# Reshaping an antibody Fv against a YlxR domain protein

An arginine on a strand near the target's N-terminus lay where the antibody's heavy chain (HC) and light chain (LC) met. The target was a YlxR domain-containing protein from Propionibacteriaceae. Every structure and change in binding described here was computed, not measured.

Target sequence: MNPQRTCIGCRAVDDQTTLVRLVRQGVTVVDGTSPRLPGRGAYVHSHCLELAERRHAIRRAFGPGAELDPAARSVILRSGS

Starting Fv: VH: EVKLVESEGGLVQPGSSMKFSCTASGFTFSDYEMAWVRQVPGKGLEWVANIFEGGDSTDYLDSLKSRFIISRDNAKNILYLQMSSLKSEDTATYYCARVNLFRGMDYWGQGTTLTVSS VL: DIVMTQSQKFMSTSVGDRVSVTCKASQNIYAPLAWYQQKPGQSPKALIYSASNRASGVPDRFTGSGSGTDFTLTINNVQSEDLAYFCQQDLDEPWTFGGGTKLEIK

Structure prediction before any mutation:
Amino acid sequence: MNPQRTCIGCRAVDDQTTLVRLVRQGVTVVDGTSPRLPGRGAYVHSHCLELAERRHAIRRAFGPGAELDPAARSVILRSGS
Amino acid sequence: EVKLVESEGGLVQPGSSMKFSCTASGFTFSDYEMAWVRQVPGKGLEWVANIFEGGDSTDYLDSLKSRFIISRDNAKNILYLQMSSLKSEDTATYYCARVNLFRGMDYWGQGTTLTVSS
Amino acid sequence: DIVMTQSQKFMSTSVGDRVSVTCKASQNIYAPLAWYQQKPGQSPKALIYSASNRASGVPDRFTGSGSGTDFTLTINNVQSEDLAYFCQQDLDEPWTFGGGTKLEIK
């Protein structure tokens, strides 16, 4: 059975393989799914990214100053539509 | 061990201002987002505002945004709610609460009552 | 705004019974649904978070279920206390609460 993770947007539990893994590098949060980047991850469905942003979930997961990289955001949003 | 204690409530006239404080202990206050929730007598609970751990980001119920200000003093472990232009509709018990991303509002204060009456 | 509806304001029951308190969201909220218990004169106490997870120290006679728009708090072995139960969504701001359900123990 694949590891189960909670989406920070909708808070549903799902297989890690169906979720984007976000990782903080300095002040920037990036997609650390493939290749898997080191560090503490937070997980989100591609289709939940805008919801996660409204909830301030990235800031809540990674702490002050954490912002999603705009290029990563664009890629994730396209894959979720 | 987590403890949240709101300041004493009061009776005020419409148009008045009031400031509540909430003193936190038993956890690292500056690591946590905080919120205010109020309970109108005979009705339900209503979220008022929240504030991020650094005090740099806040959100409000839209109808209260122009009159209520949430703030925090991380050196003193105190959360504040400044309320101005008070109306009879603001009569309620006000609770401070600690916020967690997944567990929601996991700890609440004992509540403090504001009565706005002419 | 997401409206949370608890259609039953009062429910009559007896000690030892099993009761189900329902909560309906005006739109899909996925899983961010909390249940709170409030005793007379006290502040709300967290029971359930994310629809089905018991908060720390909550006995297993409390069970949360549902997702999307329809949620249920099931209380087994009801105790002899006059208690109110509120649902709340924290998917999106403003975070909104149901109107509450009060158990009347007979």
């Amino acid at each position: 059975m694949n590891p189960q993770r909670t989406c920070i947007g909708c808070r549903a539990v799902d297989d890690q393989t169906t979720l984007v893994r976000l990782v903080r590098q300095g002040v920037t949060v990036v997609d650390g799914t493939s290749p898997r980047l080191p560090g503490r991850g937070a997980y989100v469905h591609s289709h939940c990214l805008e919801l996660a942003e409204r909830r301030h979930a990235i800031r809540r997961a990674f702490g002050p100053g954490a912002e999603l990289d705009p290029a990563a955001r664009s890629v994730i949003l396209r894959s979720g539509s | 061990e987590v403890k949240l204690v709101e300041s004493e409530g009061g009776l005020v006239q419409p148009g008045s201002s009031m400031k509540f404080s909430c003193t936190a202990s038993g956890f690292t206050f500056s690591d946590y987002e905080m919120a205010w929730v109020r309970q109108v007598p005979g009705k339900g609970l209503e979220w008022v505002a929240n504030i991020f751990e650094g005090g740099d980001s806040t959100d409000y119920l839209d109808s209260l945004k122009s009159r209520f200000i949430i703030s925090r003093d991380n050196a003193k472990n105190i959360l504040y709610l400044q309320m101005s232009s008070l109306k009879s509709e603001d009569t309620a018990t006000y609770y401070c609460a600690r916020v967690n991303l997944f567990r929601g509002m996991d700890y609440w204060g004992q509540g403090t009552t504001l009565t706005v009456s002419s | 705004d997401i409206v949370m509806t608890q259609s039953q304001k009062f429910m009559s029951t007896s000690v030892g019974d099993r009761v189900s308190v329902t909560c309906k969201a005006s739109q899909n909220i996925y899983a961010p649904l909390a249940w709170y218990q409030q005793k007379p004169g006290q502040s709300p106490k967290a029971l359930i978070y994310s629809a089905s997870n018991r908060a720390s120290g909550v006995p297993d006679r409390f069970t949360g279920s549902g997702s999307g728009t329809d949620f249920t708090l099931t209380i087994n072995n009801v105790q002899s206390e006059d208690l109110a139960y509120f649902c709340q969504q924290d998917l999106d701001e403003p975070w909104t609460f149901g109107g509450g359900t009060k158990l009347e123990i007979k």

Numbering runs sequentially along each chain, and residues without an HC or LC label belong to the target. That arginine, R11, was contacted by CDR-H3, CDR-L1 and CDR-L3. Acidic antibody side chains also paired with the helical arginines R54, R59 and R60. Each variant was built on the baseline, the best design up to that point, and compared with it.

## 1. LC D92G

LC D92, in CDR-L3, formed a salt bridge with R54. Predicted binding was essentially unchanged with glycine there, and the baseline stood. Glycine made no lasting target contact, suggesting that this bridge contributed little, as is common for ion pairs exposed to water.

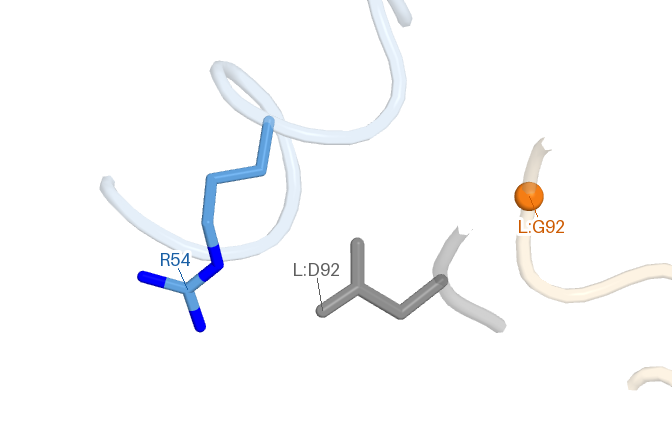
LC D92G beside R54, with the old side chain in gray, the new in orange and target residues in blue. The close-ups each come from a single predicted structure, whose polar contacts are dashed; the discussion ignores those that don't recur across predictions.

## 2. LC P32L

LC P32, in CDR-L1, rested against C10 and R11. Leucine was predicted to boost binding and entered the baseline. It touched R11, L51 and R55, so its longer nonpolar side chain probably filled space between the strand and the helix. Elsewhere, HC S57 gained a hydrogen bond to R59, while the HC D56 bridge to R59, the HC F52 contact with H56 and the LC Y30 contact with C10 disappeared.

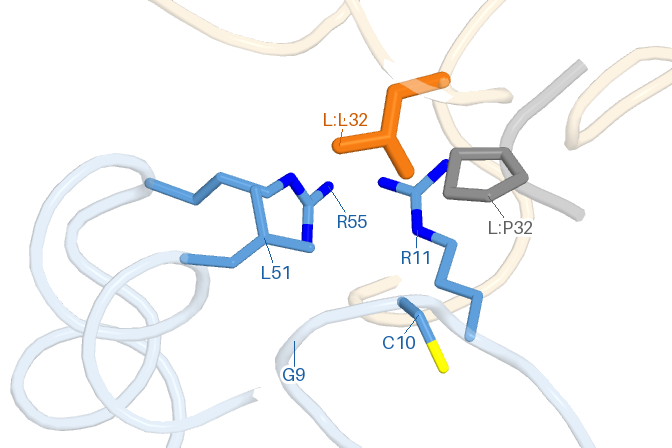
LC P32L among C10, R11, L51 and R55.

## 3. HC G104D + LC D90T + LC L91F

HC G104, in CDR-H3, grazed R11. In CDR-L3, LC D90 bridged R11 and R55, also making a backbone hydrogen bond to R55, and LC L91 lay against R54 and R55. Predicted binding was sharply reduced, with no reliable model of the complex. Removing a carboxylate between two arginines was a plausible cause, though the substitutions could not be separated.

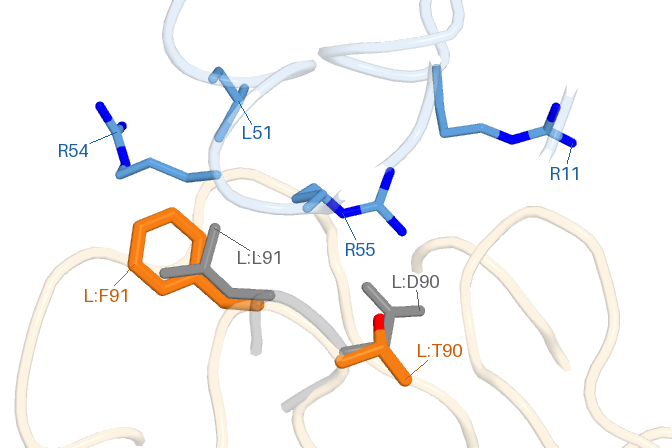
LC L91F and LC D90T near R11, L51, R54 and R55.

## 4. HC S57T + LC S50T + LC D90Q

HC S57, in CDR-H2, hydrogen-bonded to R59, LC S50 in CDR-L2 brushed R11, and LC D90 paired with R11 and R55. This variant was far inferior by the score, and its placement was uncertain. Glutamine can form hydrogen bonds but lacks aspartate's charge. Suspicion again fell on LC D90, although either threonine might have contributed.

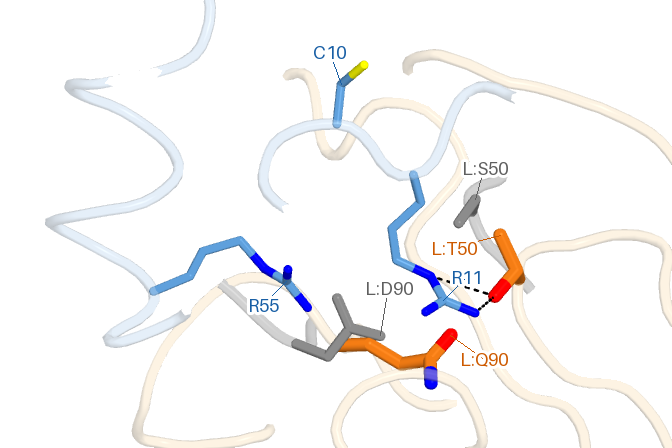
LC D90Q and LC S50T near C10, R11 and R55.

## 5. HC F102Q

HC F102, in CDR-H3, covered T6 and I8 and made a backbone hydrogen bond to R11. Glutamine was predicted to diminish binding and was dropped. The hydrogen bond and the T6 contact survived, but the I8 contact did not. A flexible amide was presumably a poor replacement for a ring lying against isoleucine.

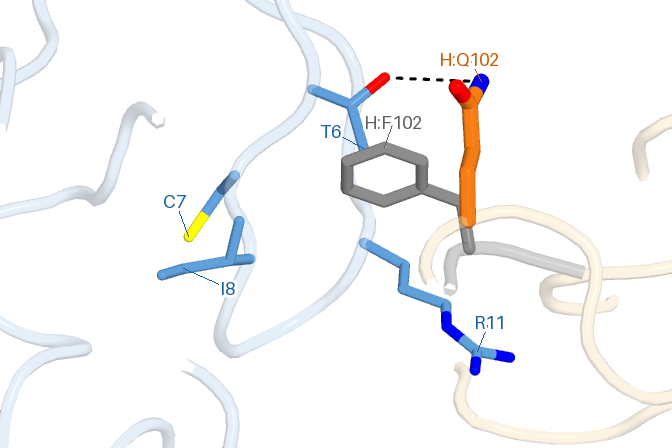
HC F102Q with T6, I8 and R11.

## 6. HC L101I + HC R103A + LC L91F

In CDR-H3, HC L101 contacted R60 and A61 and made a backbone hydrogen bond to R11, which HC R103 only skimmed. LC L91 lay against R54 and R55. Together, the substitutions reduced predicted binding. Isoleucine kept R11 and R60 but lost A61, alanine made no stable contact, and phenylalanine touched L51 instead of the arginines. HC F102 also left T6 and I8, so poorer CDR-H3 packing may explain the decline.

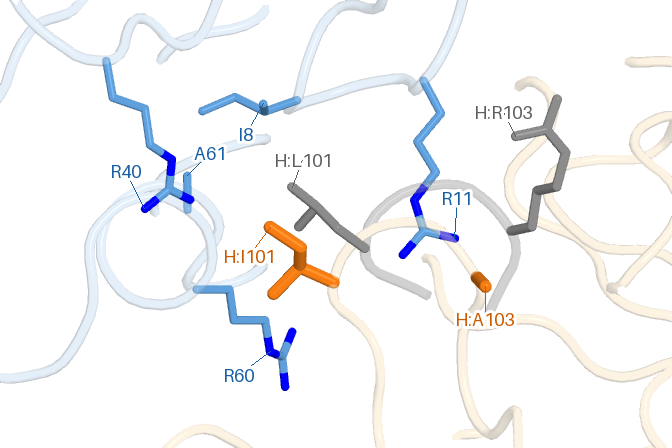
HC L101I and HC R103A near I8, R11, R60 and A61.

## 7. HC F52L + HC E53Q + HC G104F

In CDR-H2, HC F52 lay along R59 and R60, and HC E53 made glancing contact with R60. HC G104 sat at the edge of R11. The combination was predicted to diminish binding severely and gave no dependable pose. Losing a ring or a charge beside the arginines could have mattered, as could adding bulk in place of glycine.

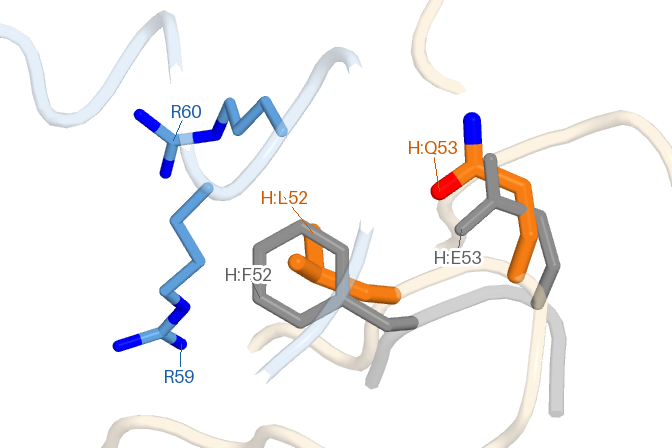
HC F52L and HC E53Q by R59 and R60, overlaid on the baseline pose.

## 8. HC R103M

HC R103 had only marginal contact with R11. Methionine left predicted binding about level and was not adopted. It touched R11 just as lightly, while R59 switched partners from HC S57 to HC D56. The positive charge at this position appeared to matter little.

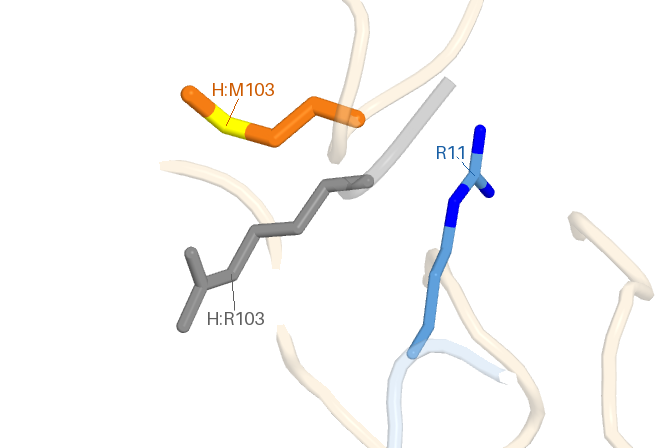
HC R103M next to R11.

## 9. HC E33Y + HC S57N + HC G104Y

HC E33, in CDR-H1, formed a salt bridge with R60, HC S57 hydrogen-bonded to R59, and HC G104 grazed R11. Predicted binding fell steeply, and the Fv could not be placed with confidence. Tyrosine could not reproduce the ion pair with R60, but this was also another variant that put a side chain on HC G104, leaving the cause ambiguous.

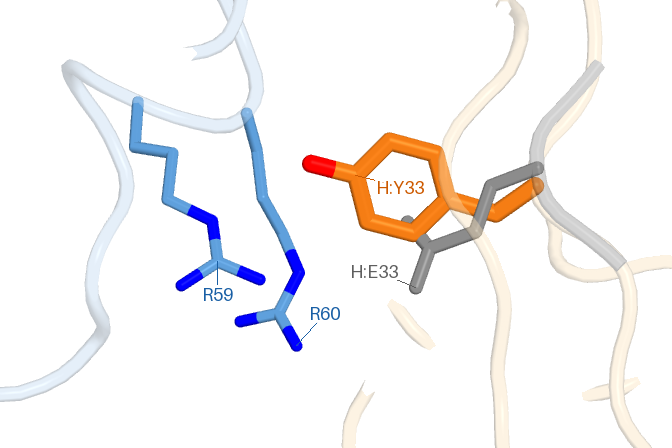
HC E33Y by R59 and R60, overlaid on the baseline pose.

## 10. HC R103A + LC L33V + LC D92N

HC R103 skimmed R11, LC L33 in CDR-L1 had no consistent target contact, and LC D92 bridged R54. The variant was comparable by the score, so the baseline stayed. Alanine and valine made no steady contacts, asparagine leaned on R54, and LC L91 regained a backbone hydrogen bond to R55. The charge at LC position 92 again seemed dispensable, and HC R103A became a less likely culprit in variant 6.

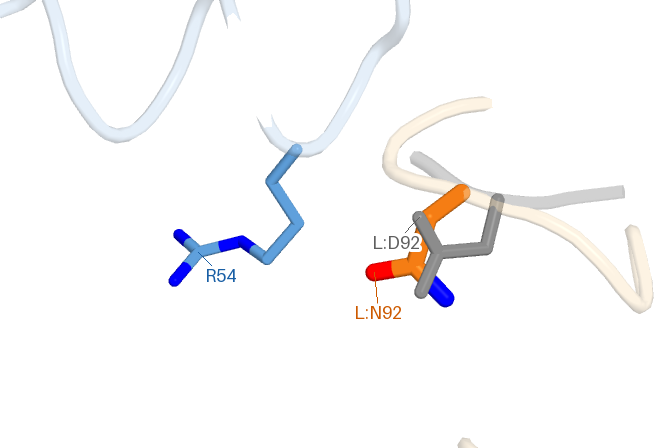
LC D92N beside R54.

## 11. HC L101G

HC L101 contacted R60 and A61 through packing and R11 through a backbone hydrogen bond. This single substitution greatly reduced predicted binding and left no credible pose. Glycine retains the backbone atoms needed for that bond, so the leucine side chain probably mattered, both filling space against the helix and restraining the loop.

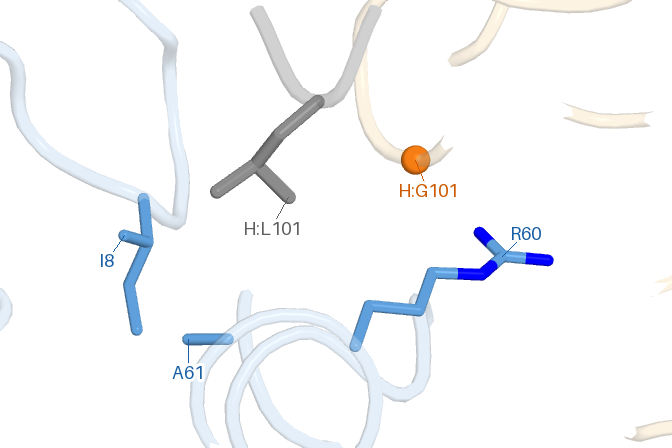
HC L101G near I8, R60 and A61.

## 12. HC S30N + HC F52Y + HC F102Y

HC S30, in CDR-H1, had no persistent target contact. HC F52 lay along R59 and R60, while HC F102 covered T6 and I8 and hydrogen-bonded to R11. Predicted binding was greatly improved, and all three substitutions were carried forward. Both tyrosines kept their predecessors' contacts, and asparagine added none. R59 lost its bond to HC S57 but gained salt bridges from HC E53 and HC D56. That pairing may have helped, though no individual substitution could be credited.

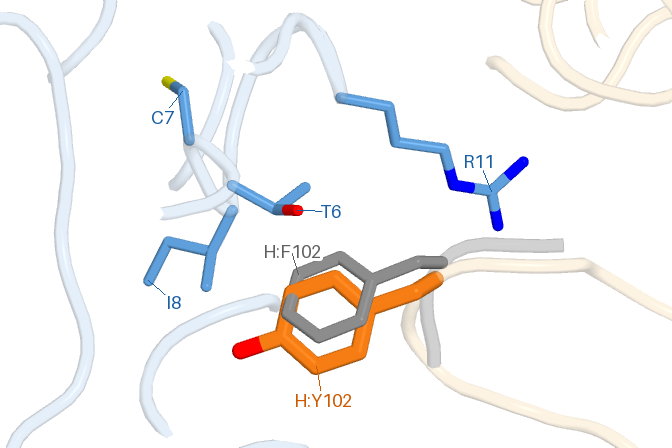
HC F102Y with T6, I8 and R11.

## 13. LC S50A + LC L91I + LC D92E

LC S50 now rested against R11, LC L91 against R54 and R55, and LC D92 bridged R54. These conservative substitutions were predicted to boost binding and joined the baseline. Alanine stayed on R11, glutamate kept the R54 bridge, and isoleucine reached L51 as well as both arginines. Fuller nonpolar packing on the helix was a reasonable explanation, but isoleucine was not tested alone.

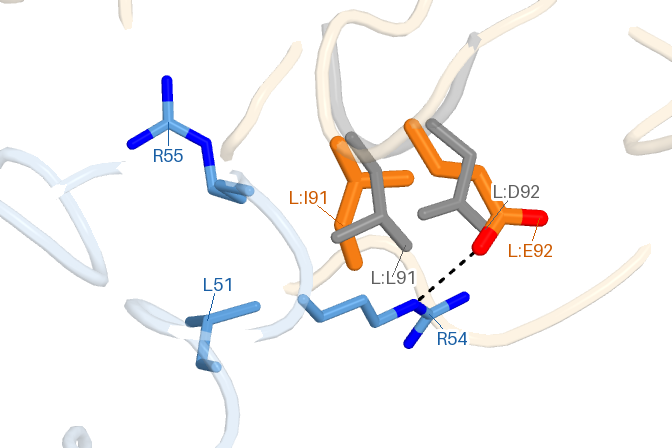
LC L91I and LC D92E against L51, R54 and R55.

## 14. HC Y52W + HC G104R + LC L32H

HC Y52 lay on R59 and R60, HC G104 brushed R11, and LC L32 nestled among C10, R11, L51 and R55. By the score this variant was much inferior, and no trustworthy complex emerged. Tryptophan may have been too large, arginine could have repelled R11, and histidine brought polarity where leucine had fitted.

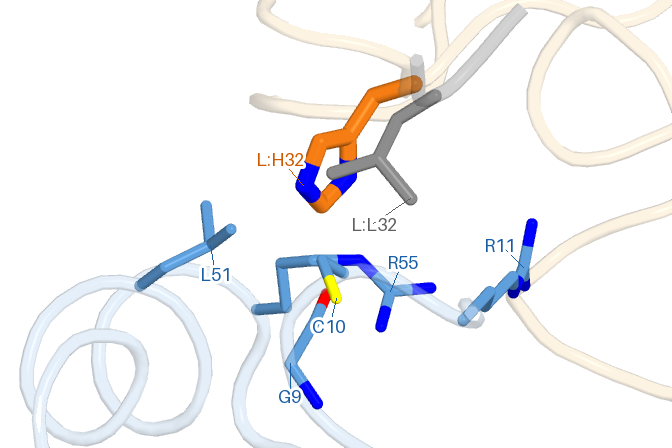
LC L32H among C10, R11, L51 and R55, overlaid on the baseline pose.

## 15. HC D56W

HC D56, in CDR-H2, formed a salt bridge with R59. With tryptophan, predicted binding was reduced, and the aspartate was retained. The indole spread over R59 and the loop residues G63 and P64, but that broader contact apparently did not repay the lost charge pairing.

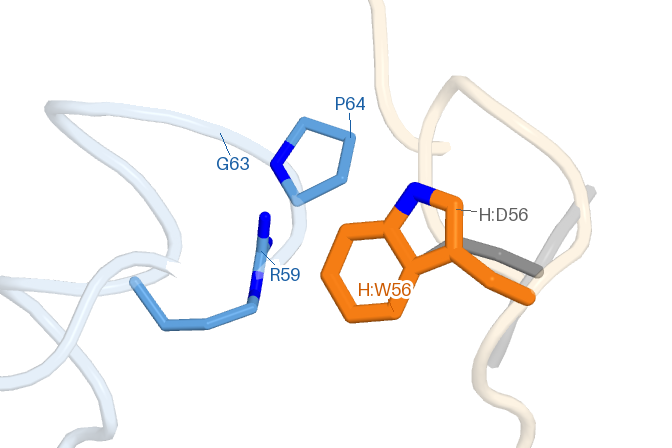
HC D56W against R59, G63 and P64.

## 16. HC D56L + HC G104T + LC D90N

HC D56 paired with R59 and LC D90 with R11, which HC G104 only grazed. The variant was predicted to diminish binding drastically, and its pose was unresolved. Removing both carboxylates probably weakened the charge match with the target, while the threonine may have disturbed CDR-H3.

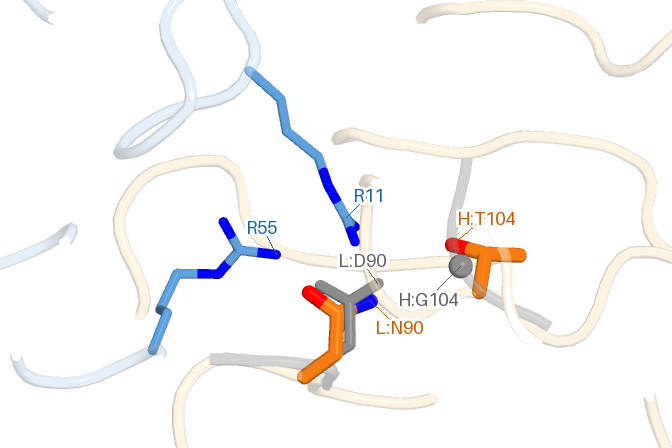
LC D90N and HC G104T near R11 and R55, overlaid on the baseline pose.

## 17. HC L101N + LC L32E + LC I91F

HC L101 contacted A57, R60 and A61 and hydrogen-bonded to R11. LC L32 touched C10, R11, L51 and R55, and LC I91 touched L51, R54 and R55. Predicted binding was heavily reduced, without a convincing pose. Both leucines had become polar, which likely spoiled the nonpolar packing despite the arginines near the new glutamate.

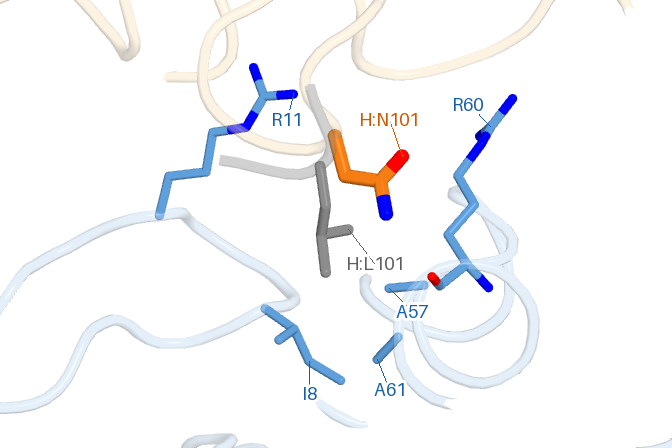
HC L101N near R11, A57, R60 and A61, overlaid on the baseline pose.

## What the target wants from a binder

The best design was variant 13, carrying HC S30N + F52Y + F102Y and LC P32L + S50A + L91I + D92E. Its interface was confidently modelled, and its predicted binding was far better than the starting Fv's.

Final Fv: VH: EVKLVESEGGLVQPGSSMKFSCTASGFTFNDYEMAWVRQVPGKGLEWVANIYEGGDSTDYLDSLKSRFIISRDNAKNILYLQMSSLKSEDTATYYCARVNLYRGMDYWGQGTTLTVSS VL: DIVMTQSQKFMSTSVGDRVSVTCKASQNIYALLAWYQQKPGQSPKALIYAASNRASGVPDRFTGSGSGTDFTLTINNVQSEDLAYFCQQDIEEPWTFGGGTKLEIK

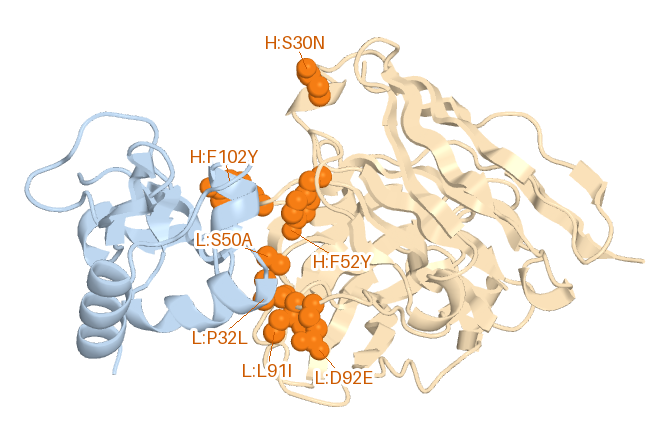
The final complex, with the target in pale blue, the Fv in pale orange and side chains that differ from the start as orange spheres.

The predictions favored nonpolar packing within a ring of acidic groups. Single substitutions supported leucine at HC 101 against A57, R60 and A61, leucine at LC 32 between R11 and the helix, and an aromatic ring at HC 102 over T6 and I8. Tyrosines at HC 52 and HC 102 and isoleucine at LC 91 were favored as parts of combinations.

Among the acids, HC D56 facing R59 had direct support. LC D90 on R11 and HC E33 on R60 looked worth keeping, though both were only changed alongside other residues. HC E53 on R59 and LC E93 on R60 also paired with the target, while LC 92 and HC 103 tolerated losing their charges.

The predictions argued against stripping or making polar the packing side chains, and against trading an arginine's acidic partner for bulk. Every variant that replaced HC G104 or introduced LC F91 also scored worse, always with other substitutions present, so both changes are best approached with caution.